Student: The target is phosphopantetheine adenylyltransferase: MNVVIVSGYFNPLHGGHLDMIESAAQLGEQLIVVVNNDTQQRLKKGKIILDESNRLRLMRAIKGVDSVVLAIDDDPTIVKTLEMIARQYPGDSLTFANGGDRNTTTAVPETDVCDHHHIRMVFGTGGAHKSDSSTRINQALGHQEVEPSR

The starting minibinder has 92 residues: MPERFSREFAERLARELLEVDPELGDYAVELGEALYDQNPPKEDGLRYAELIVLQFRVLVENGQSQEKIDQFAEDLIEFVADGEAFAPPDSN

Modelled complex:
Amino acid sequence: MNVVIVSGYFNPLHGGHLDMIESAAQLGEQLIVVVNNDTQQRLKKGKIILDESNRLRLMRAIKGVDSVVLAIDDDPTIVKTLEMIARQYPGDSLTFANGGDRNTTTAVPETDVCDHHHIRMVFGTGGAHKSDSSTRINQALGHQEVEPSR
Amino acid sequence: MPERFSREFAERLARELLEVDPELGDYAVELGEALYDQNPPKEDGLRYAELIVLQFRVLVENGQSQEKIDQFAEDLIEFVADGEAFAPPDSN
């Protein structure tokens, strides 16, 4: 089975997260969403708007999400969590889908664990939010024709 | 040109939020207005409105206090007003 993995803080959940999830769901037969834990959120020094219990329950309710995993890592990566998932899916093809501004393997701290466990990495999941790339809106600027500005 | 998220949809969002948690009061209207002010395409606005309702339903079902629900409402209003509801995902 082709199993796709995405991750995020989802604090709070927004439209870009949904775009990433919907795009990732099209890459395989099963989608696993990794939710970064509250310890990791505190390392970012951001406000916890939704705690991890709420974020887990929320992700389980999203259409197209087949399973939800709380990250077990103590640092800002999901290296240990990806190892855990790889061991749980030994007969499956695994893909770690990266969204947003991640566009090279050298920019992703999980590159070595993905190589070690034969997890394929893909980039650009969920699009670039440009007006011509999807049904998405131009953000707070309305219908501006600023292609490079997102 | 796609239709935009209308004031009627914003008012519907507020009513749905009050069905989930009647004690939201004015926050429900403020959320609808914040989303309306972002002027998204109809489909994007309706999708995010559904997501707003889901997030509050999760808080209620997860037994959160009204104080925490109100704090989330304040934070979400600001988040939507800042235009972040439709931003692309950042790297992890």
């Amino acid at each position: 089975m082709n199993v796709v993995i995405v991750s995020g803080y989802f604090n709070p959940l927004h439209g870009g997260h949904l775009d990433m999830i919907e795009s990732a769901a099209q890459l395989g037969e099963q989608l696993i969403v990794v939710v970064n834990n509250d310890t990791q959120q505190r390392l970012k020094k951001g406000k916890i708007i939704l705690d991890e219990s709420n974020r887990l329950r929320l992700m389980r309710a999203i259409k197209g999400v087949d399973s939800v995993v709380l990250a077990i890592d103590d640092d800002p990566t999901i290296v240990k969590t990806l190892e855990m998932i790889a061991r749980q899916y030994p007969g499956d093809s695994l893909t770690f889908a990266n969204g947003g501004d991640r566009n090279t393997t050298t920019a992703v701290p999980e590159t070595d664990v993905c190589d070690h466990h034969h997890i394929r990495m893909v980039f650009g999941t969920g699009g670039a939010h440009k007006s011509d790339s999807s049904t998405r809106i131009n953000q707070a600027l309305g219908h501006q024709e600023v292609e490079p500005s997102r | 040109m796609p239709e935009r998220f209308s004031r009627e949809f914003a008012e519907r969002l507020a009513r749905e939020l009050l069905e989930v948690d009647p004690e939201l009061g004015d926050y429900a209207v403020e959320l609808g207005e914040a989303l309306y002010d972002q002027n998204p395409p109809k489909e994007d606005g309706l999708r995010y409105a559904e997501l707003i309702v889901l997030q509050f339903r999760v808080l209620v079902e997860n037994g959160q206090s009204q104080e925490k629900i109100d704090q989330f409402a304040e934070d979400l209003i600001e988040f939507v007003a800042d235009g972040e509801a439709f931003a692309p995902p950042d790297s992890n």

Where do they meet?

Tutor: The binder's third helix lies across the target's Leu13, His14, Leu18 and Leu58, reaching Asp19 at one end and Asn54 and Arg57 at the other. Its fourth helix covers target Pro12, Lys47, Ile49 and Leu50, and its tail passes target Gly16. All structures and binding effects here are predictions, not measurements, and may be mistaken. Each candidate is compared with the parent, the best design so far.

Student: What happens with phenylalanine in place of Asp44 and glycine in place of Arg47?

Tutor: This candidate underperforms in silico. Arg47 forms salt bridges with target Asp19 and Glu22, rests against Leu18 and hydrogen-bonds to the Gly15 backbone. Glycine does none of this. Phe44 reaches target Gly15, where aspartate has no steady contact, but that probably cannot repay the loss of the arginine.

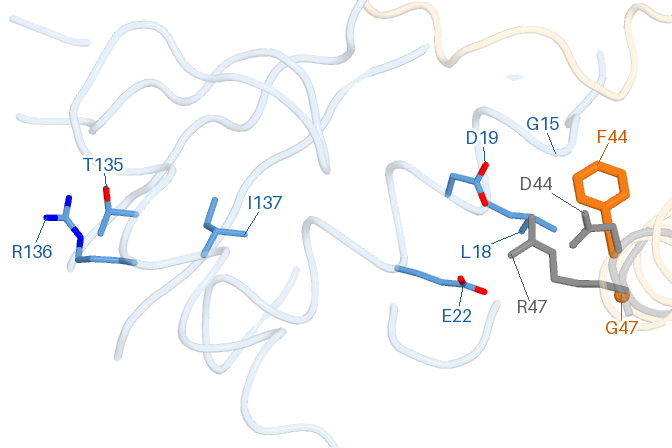
Glycine in place of Arg47 and phenylalanine in place of Asp44 near target Gly15, Leu18, Asp19 and Glu22, with old side chains gray, new ones orange and target residues blue. Dashes in these pictures mark polar contacts in a single prediction; the discussion ignores those that don't recur across predictions.

Student: And alanine in place of Val58, with asparagine in place of Phe86?

Tutor: The pair is predicted to diminish binding. Val58 fits against target Asn54, Arg57 and Leu58, whereas alanine only grazes Leu58, and the binder shifts. Neither residue at binder position 86 holds a contact, so lost packing at 58 is the likelier cause.

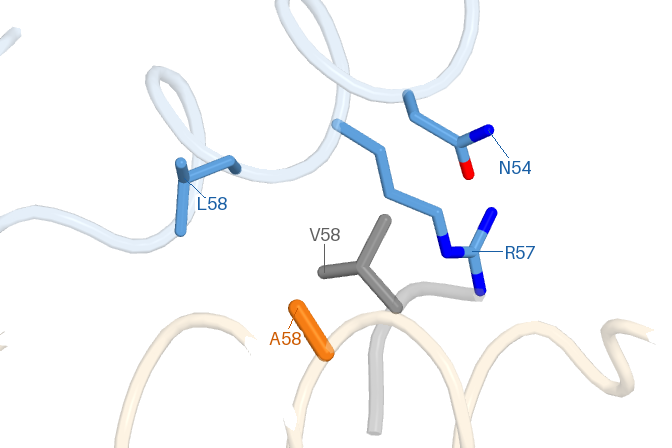
Alanine in place of Val58, beside target Asn54, Arg57 and Leu58.

Student: What about arginine in place of Val58 and glutamate in place of Ser91?

Tutor: They are predicted to be very harmful. Arg58 gives up valine's packing and merely brushes target Ala61, while Glu91 brings a negative charge close to target Asp101. The binder moves, losing hydrogen bonds to target Gly15 and Ser53. Poor fit and repulsion could both contribute.

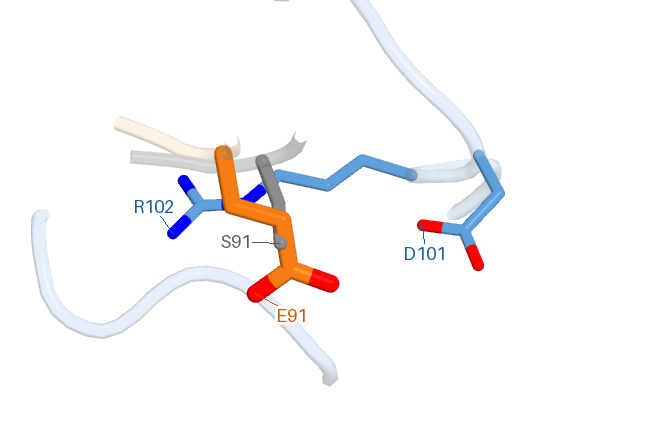
Glutamate in place of Ser91, near target Asp101 and Arg102.

Student: How does glutamate in place of Asp44 fare with tyrosine in place of Phe72?

Tutor: It comes out about level in silico, so the parent stays. Phe72 sits against target Ile49 and Leu50; tyrosine keeps Leu50 and meets Pro12 and Ile48, while binder Glu44 skims target Lys130. The pose changes and binder Gln55 loses its hydrogen bond to target Leu13, yet either aromatic ring seems acceptable.

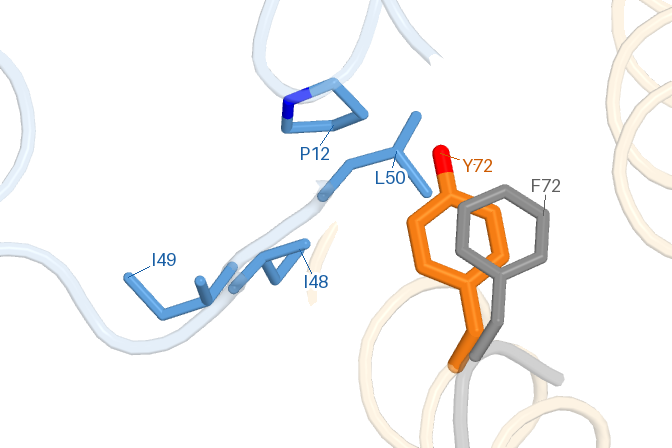
Tyrosine in place of Phe72, among target Pro12, Ile48, Ile49 and Leu50.

Student: Suppose the tail has serine in place of Ala87 and alanine in place of Pro89.

Tutor: That outperforms the parent in silico, and both edits carry forward. Pro89 lies on target Gly16, whereas Ala89 settles against target His17 and Met20. Binder Gln55 also gains packing on target Leu13. Removing the rigid proline may let the tail fit differently, but Ser87 could matter too, although like alanine it only grazes target His14 and Gly16.

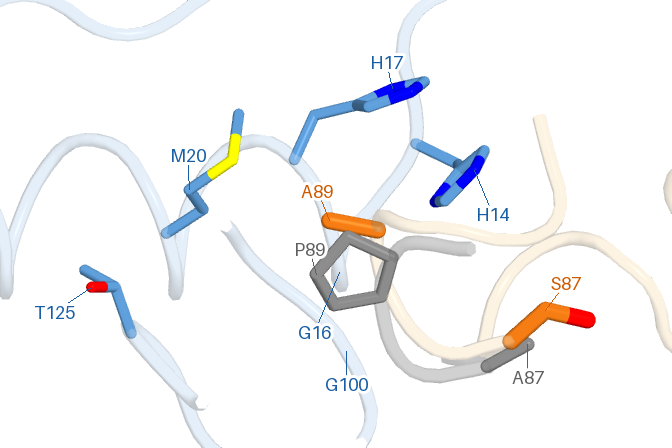
Alanine in place of Pro89 and serine in place of Ala87, near target His14, Gly16, His17 and Met20.

Student: What does glutamine in place of Asn62 do?

Tutor: It is predicted to diminish binding sharply. At the end of the third helix, Asn62 hydrogen-bonds to target Ser53, Asn54 and Arg57. Glutamine keeps only Arg57, and binder Val58 and Gln64 lose their packing on target Asn54. The amide is the same, so an extra methylene apparently carries it out of position for this network.

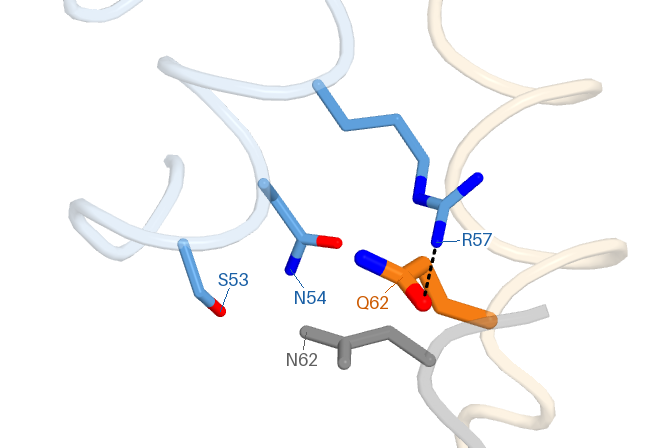
Glutamine in place of Asn62, beside target Ser53, Asn54 and Arg57.

Student: And glutamate in place of Val58?

Tutor: The edit is predicted to be harmful. Glutamate forms a salt bridge with target Arg57 and still touches Leu58, but no longer Asn54. Meanwhile, binder Gln55 and Asn62 lose their hydrogen bonds to target Leu13 and Ser53, respectively. A compact nonpolar side chain seems to suit these neighbours better than a charged one.

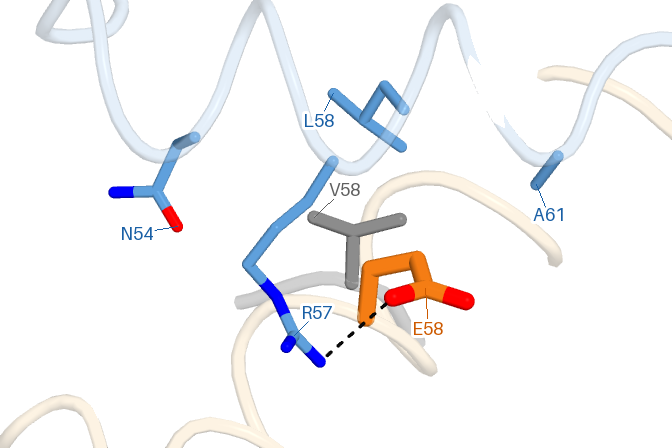
Glutamate in place of Val58, with target Asn54, Arg57, Leu58 and Ala61.

Student: What comes of glutamine in place of Leu54 and valine in place of Gln71?

Tutor: The candidate underperforms by a wide margin in silico. Leu54 lies against target Leu58 and Ala61, and glutamine retains only Leu58. Val71 loses just a faint touch on target Lys47. A polar amide on a hydrophobic patch is a plausible cause, though valine may also weaken the fourth helix.

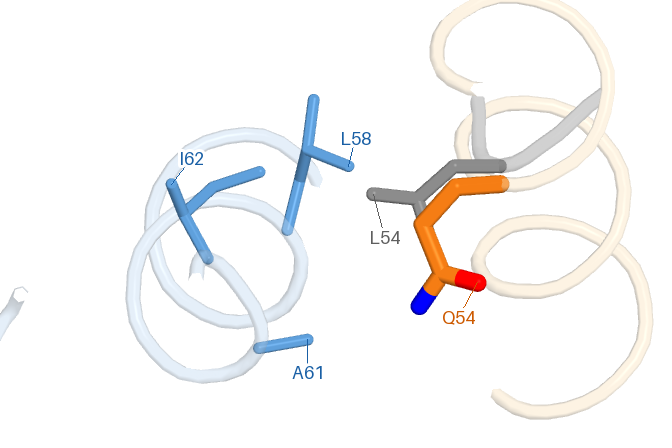
Glutamine in place of Leu54, near target Leu58, Ala61 and Ile62.

Student: How about aspartate in place of Gln64 and phenylalanine in place of Asp90?

Tutor: Together they are predicted to diminish binding. In the loop after the third helix, Asp64 trades packing on target Asn54 for a hydrogen bond. Phe90 presses against target Asp101, which aspartate hardly reaches. Elsewhere, binder Gln55 loses packing on target Leu13 while binder Tyr48 gains a hydrogen bond there. These contacts don't explain the decline.

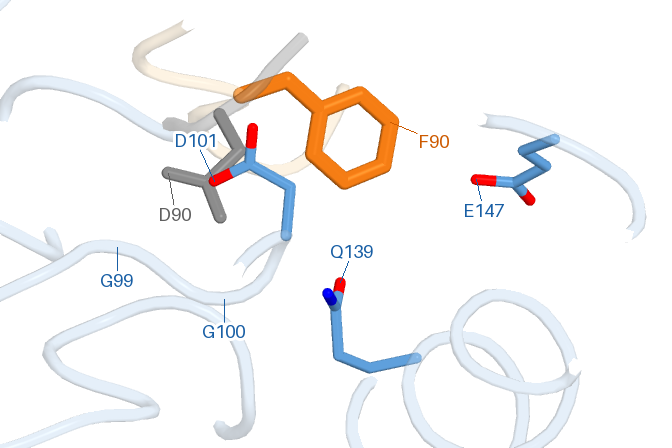
Phenylalanine in place of Asp90, near target Gly99, Gly100 and Asp101.

Student: And glycine in place of Asp75, with alanine in place of Ser87?

Tutor: This combination underperforms in silico. Asp75 leans on target Lys47 and Ile49 and pairs with the lysine's charge; glycine scarcely reaches Ile49. Position 87 keeps its light contacts, but binder Arg47 and Ala85 lose their hydrogen bonds to target Gly15. Glycine may loosen the fourth helix, though the edits' effects cannot be separated.

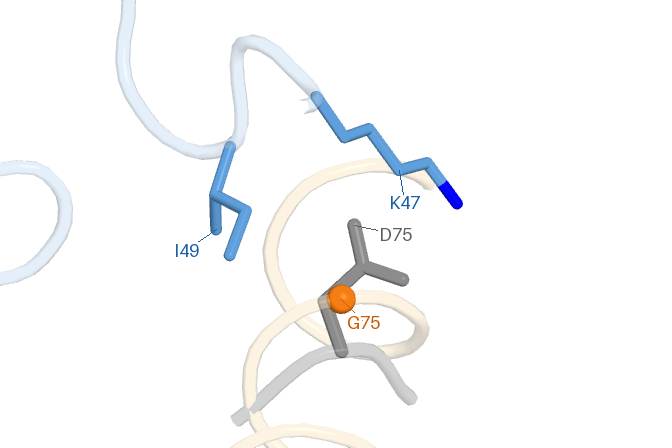
Glycine in place of Asp75, beside target Lys47 and Ile49.

Student: What about alanine in place of Lys42 and asparagine in place of Gln64?

Tutor: They are predicted to boost binding, and this candidate becomes the parent. Asn64 hydrogen-bonds to target Asn54, where glutamine simply packs, although binder Val58 loses touch with that residue. Position 42 has no steady contact either way. The new bond may help, but Asp64 also makes one in a losing candidate, so charge or the accompanying edits may decide the outcome.

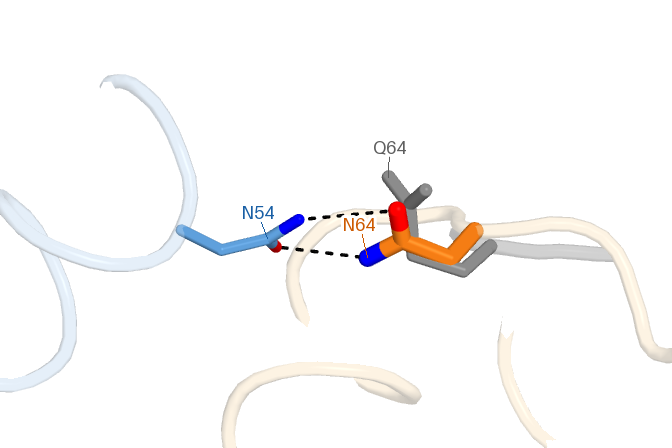
Asparagine in place of Gln64, next to target Asn54.

Student: How does serine in place of Asp75 compare?

Tutor: It is predicted to be harmless, with no gain, so Asp75 stays. Serine loses the salt bridge to target Lys47 but still rests on Ile49. The bridge therefore looks dispensable, which suggests that the Gly75 candidate suffers from something else, such as lost packing, flexibility or its edit at 87.

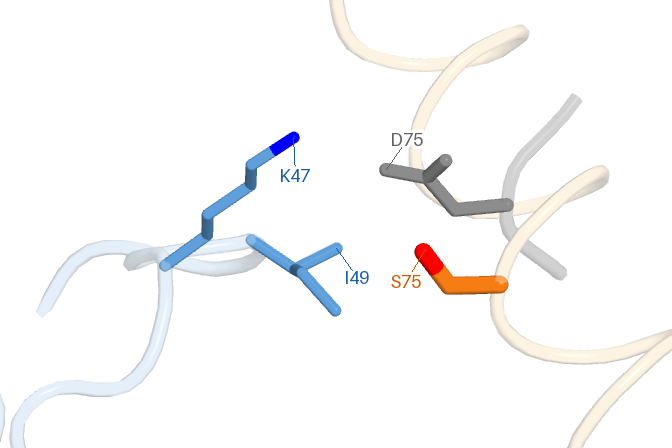
Serine in place of Asp75, beside target Lys47 and Ile49.

Student: And glutamine in place of Asn92?

Tutor: Predicted binding is essentially unchanged, and the edit is not kept. Asn92 hydrogen-bonds to target Ser7, whereas glutamine only brushes target Tyr9 and Lys44. That bond at the chain's tip seems to contribute little.

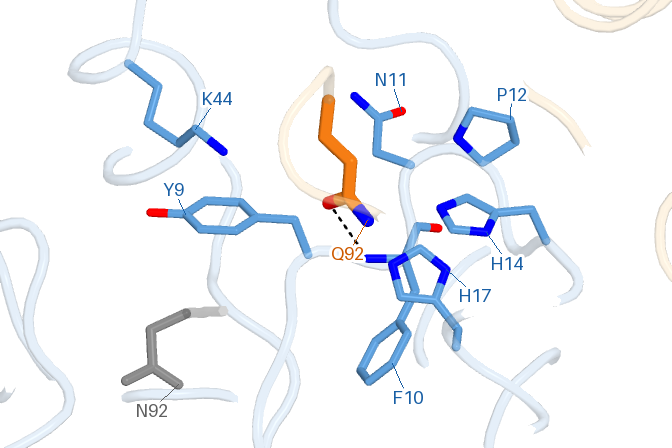
Glutamine in place of Asn92, with the old binder overlaid on the new pose, near target Tyr9 and Lys44.

Student: What happens with glutamate in place of Tyr48?

Tutor: The edit is predicted to be helpful and joins the parent. Like tyrosine, Glu48 lies against target His14, but it adds a hydrogen bond to the Gly15 backbone. Binder Arg47 now packs against that glycine too, though its bridge to target Glu22 goes. Binder Ala85 loses its bond to target Gly15, and binder Leu54 leaves target Ala61. A carboxylate suits backbone NH groups at the start of a helix, which may outweigh those losses.

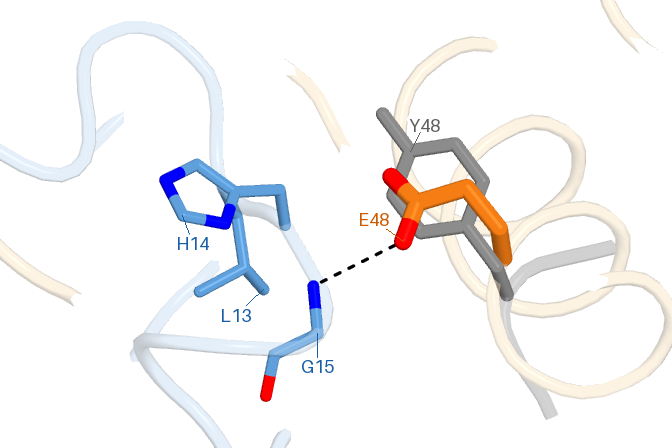
Glutamate in place of Tyr48, beside target Leu13, His14 and Gly15.

Student: What about proline in place of Ala89, restoring the starting residue?

Tutor: It roughly matches the parent in silico, so Ala89 remains. Both residues touch target Gly16 and His17; proline exchanges Met20 for His14, and binder Ser91 loses its hydrogen bond to target Gly99. Alanine seems unnecessary in this background, which cautions against crediting it alone for the earlier gain.

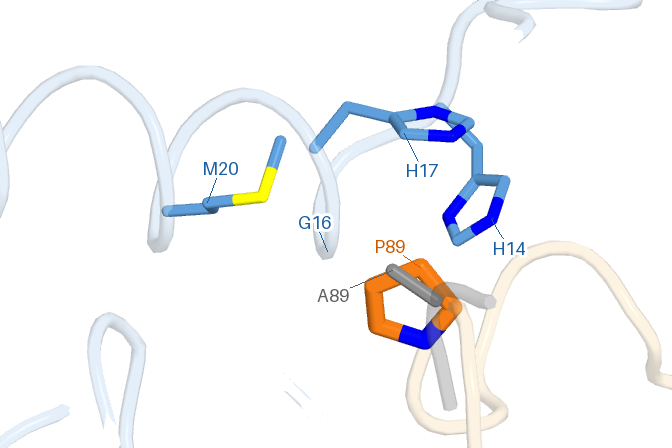
Proline in place of Ala89, near target His14, Gly16, His17 and Met20.

Student: Which design is best overall?

Tutor: The one with alanine in place of Lys42, glutamate in place of Tyr48, asparagine in place of Gln64, serine in place of Ala87 and alanine in place of Pro89. It far outperforms the start in silico, with a confidently predicted interface: MPERFSREFAERLARELLEVDPELGDYAVELGEALYDQNPPAEDGLREAELIVLQFRVLVENGNSQEKIDQFAEDLIEFVADGEAFSPADSN

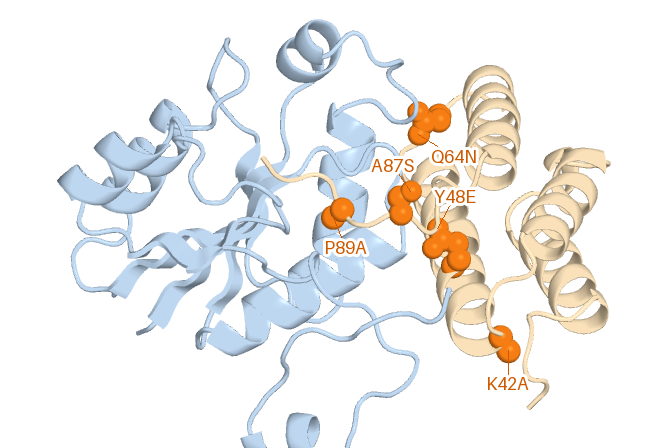
The whole final complex, with the target pale blue, the binder pale orange and side chains that differ from the start as orange spheres.

Student: So what does this target want from a binder?

Tutor: The predictions favor a helix with a nonpolar middle and precisely placed polar ends. In the middle, binder Leu54 and compact Val58 cover target Leu58. At one end, binder Arg47 pairs with target Asp19 and joins Glu48 in bonding to the backbone of target Gly15. At the other, the short amide of binder Asn62 reaches target Ser53 and Asn54, with binder Asn64 alongside. Single edits give the clearest support for Glu48, Val58 and Asn62. Binder Leu51, Gln55, Leu59 and Phe79 also line the interface but are untested.

There appears to be room for either phenylalanine or tyrosine at binder position 72, serine at 75, proline at 89 and glutamine at 92. The predictions argue against lengthening Asn62 or putting a charge at 58. Less certainly, because those edits come in pairs, they also discourage shrinking Val58, glycine at 47 or 75, a polar residue at 54, and a negative charge at 91 beside target Asp101.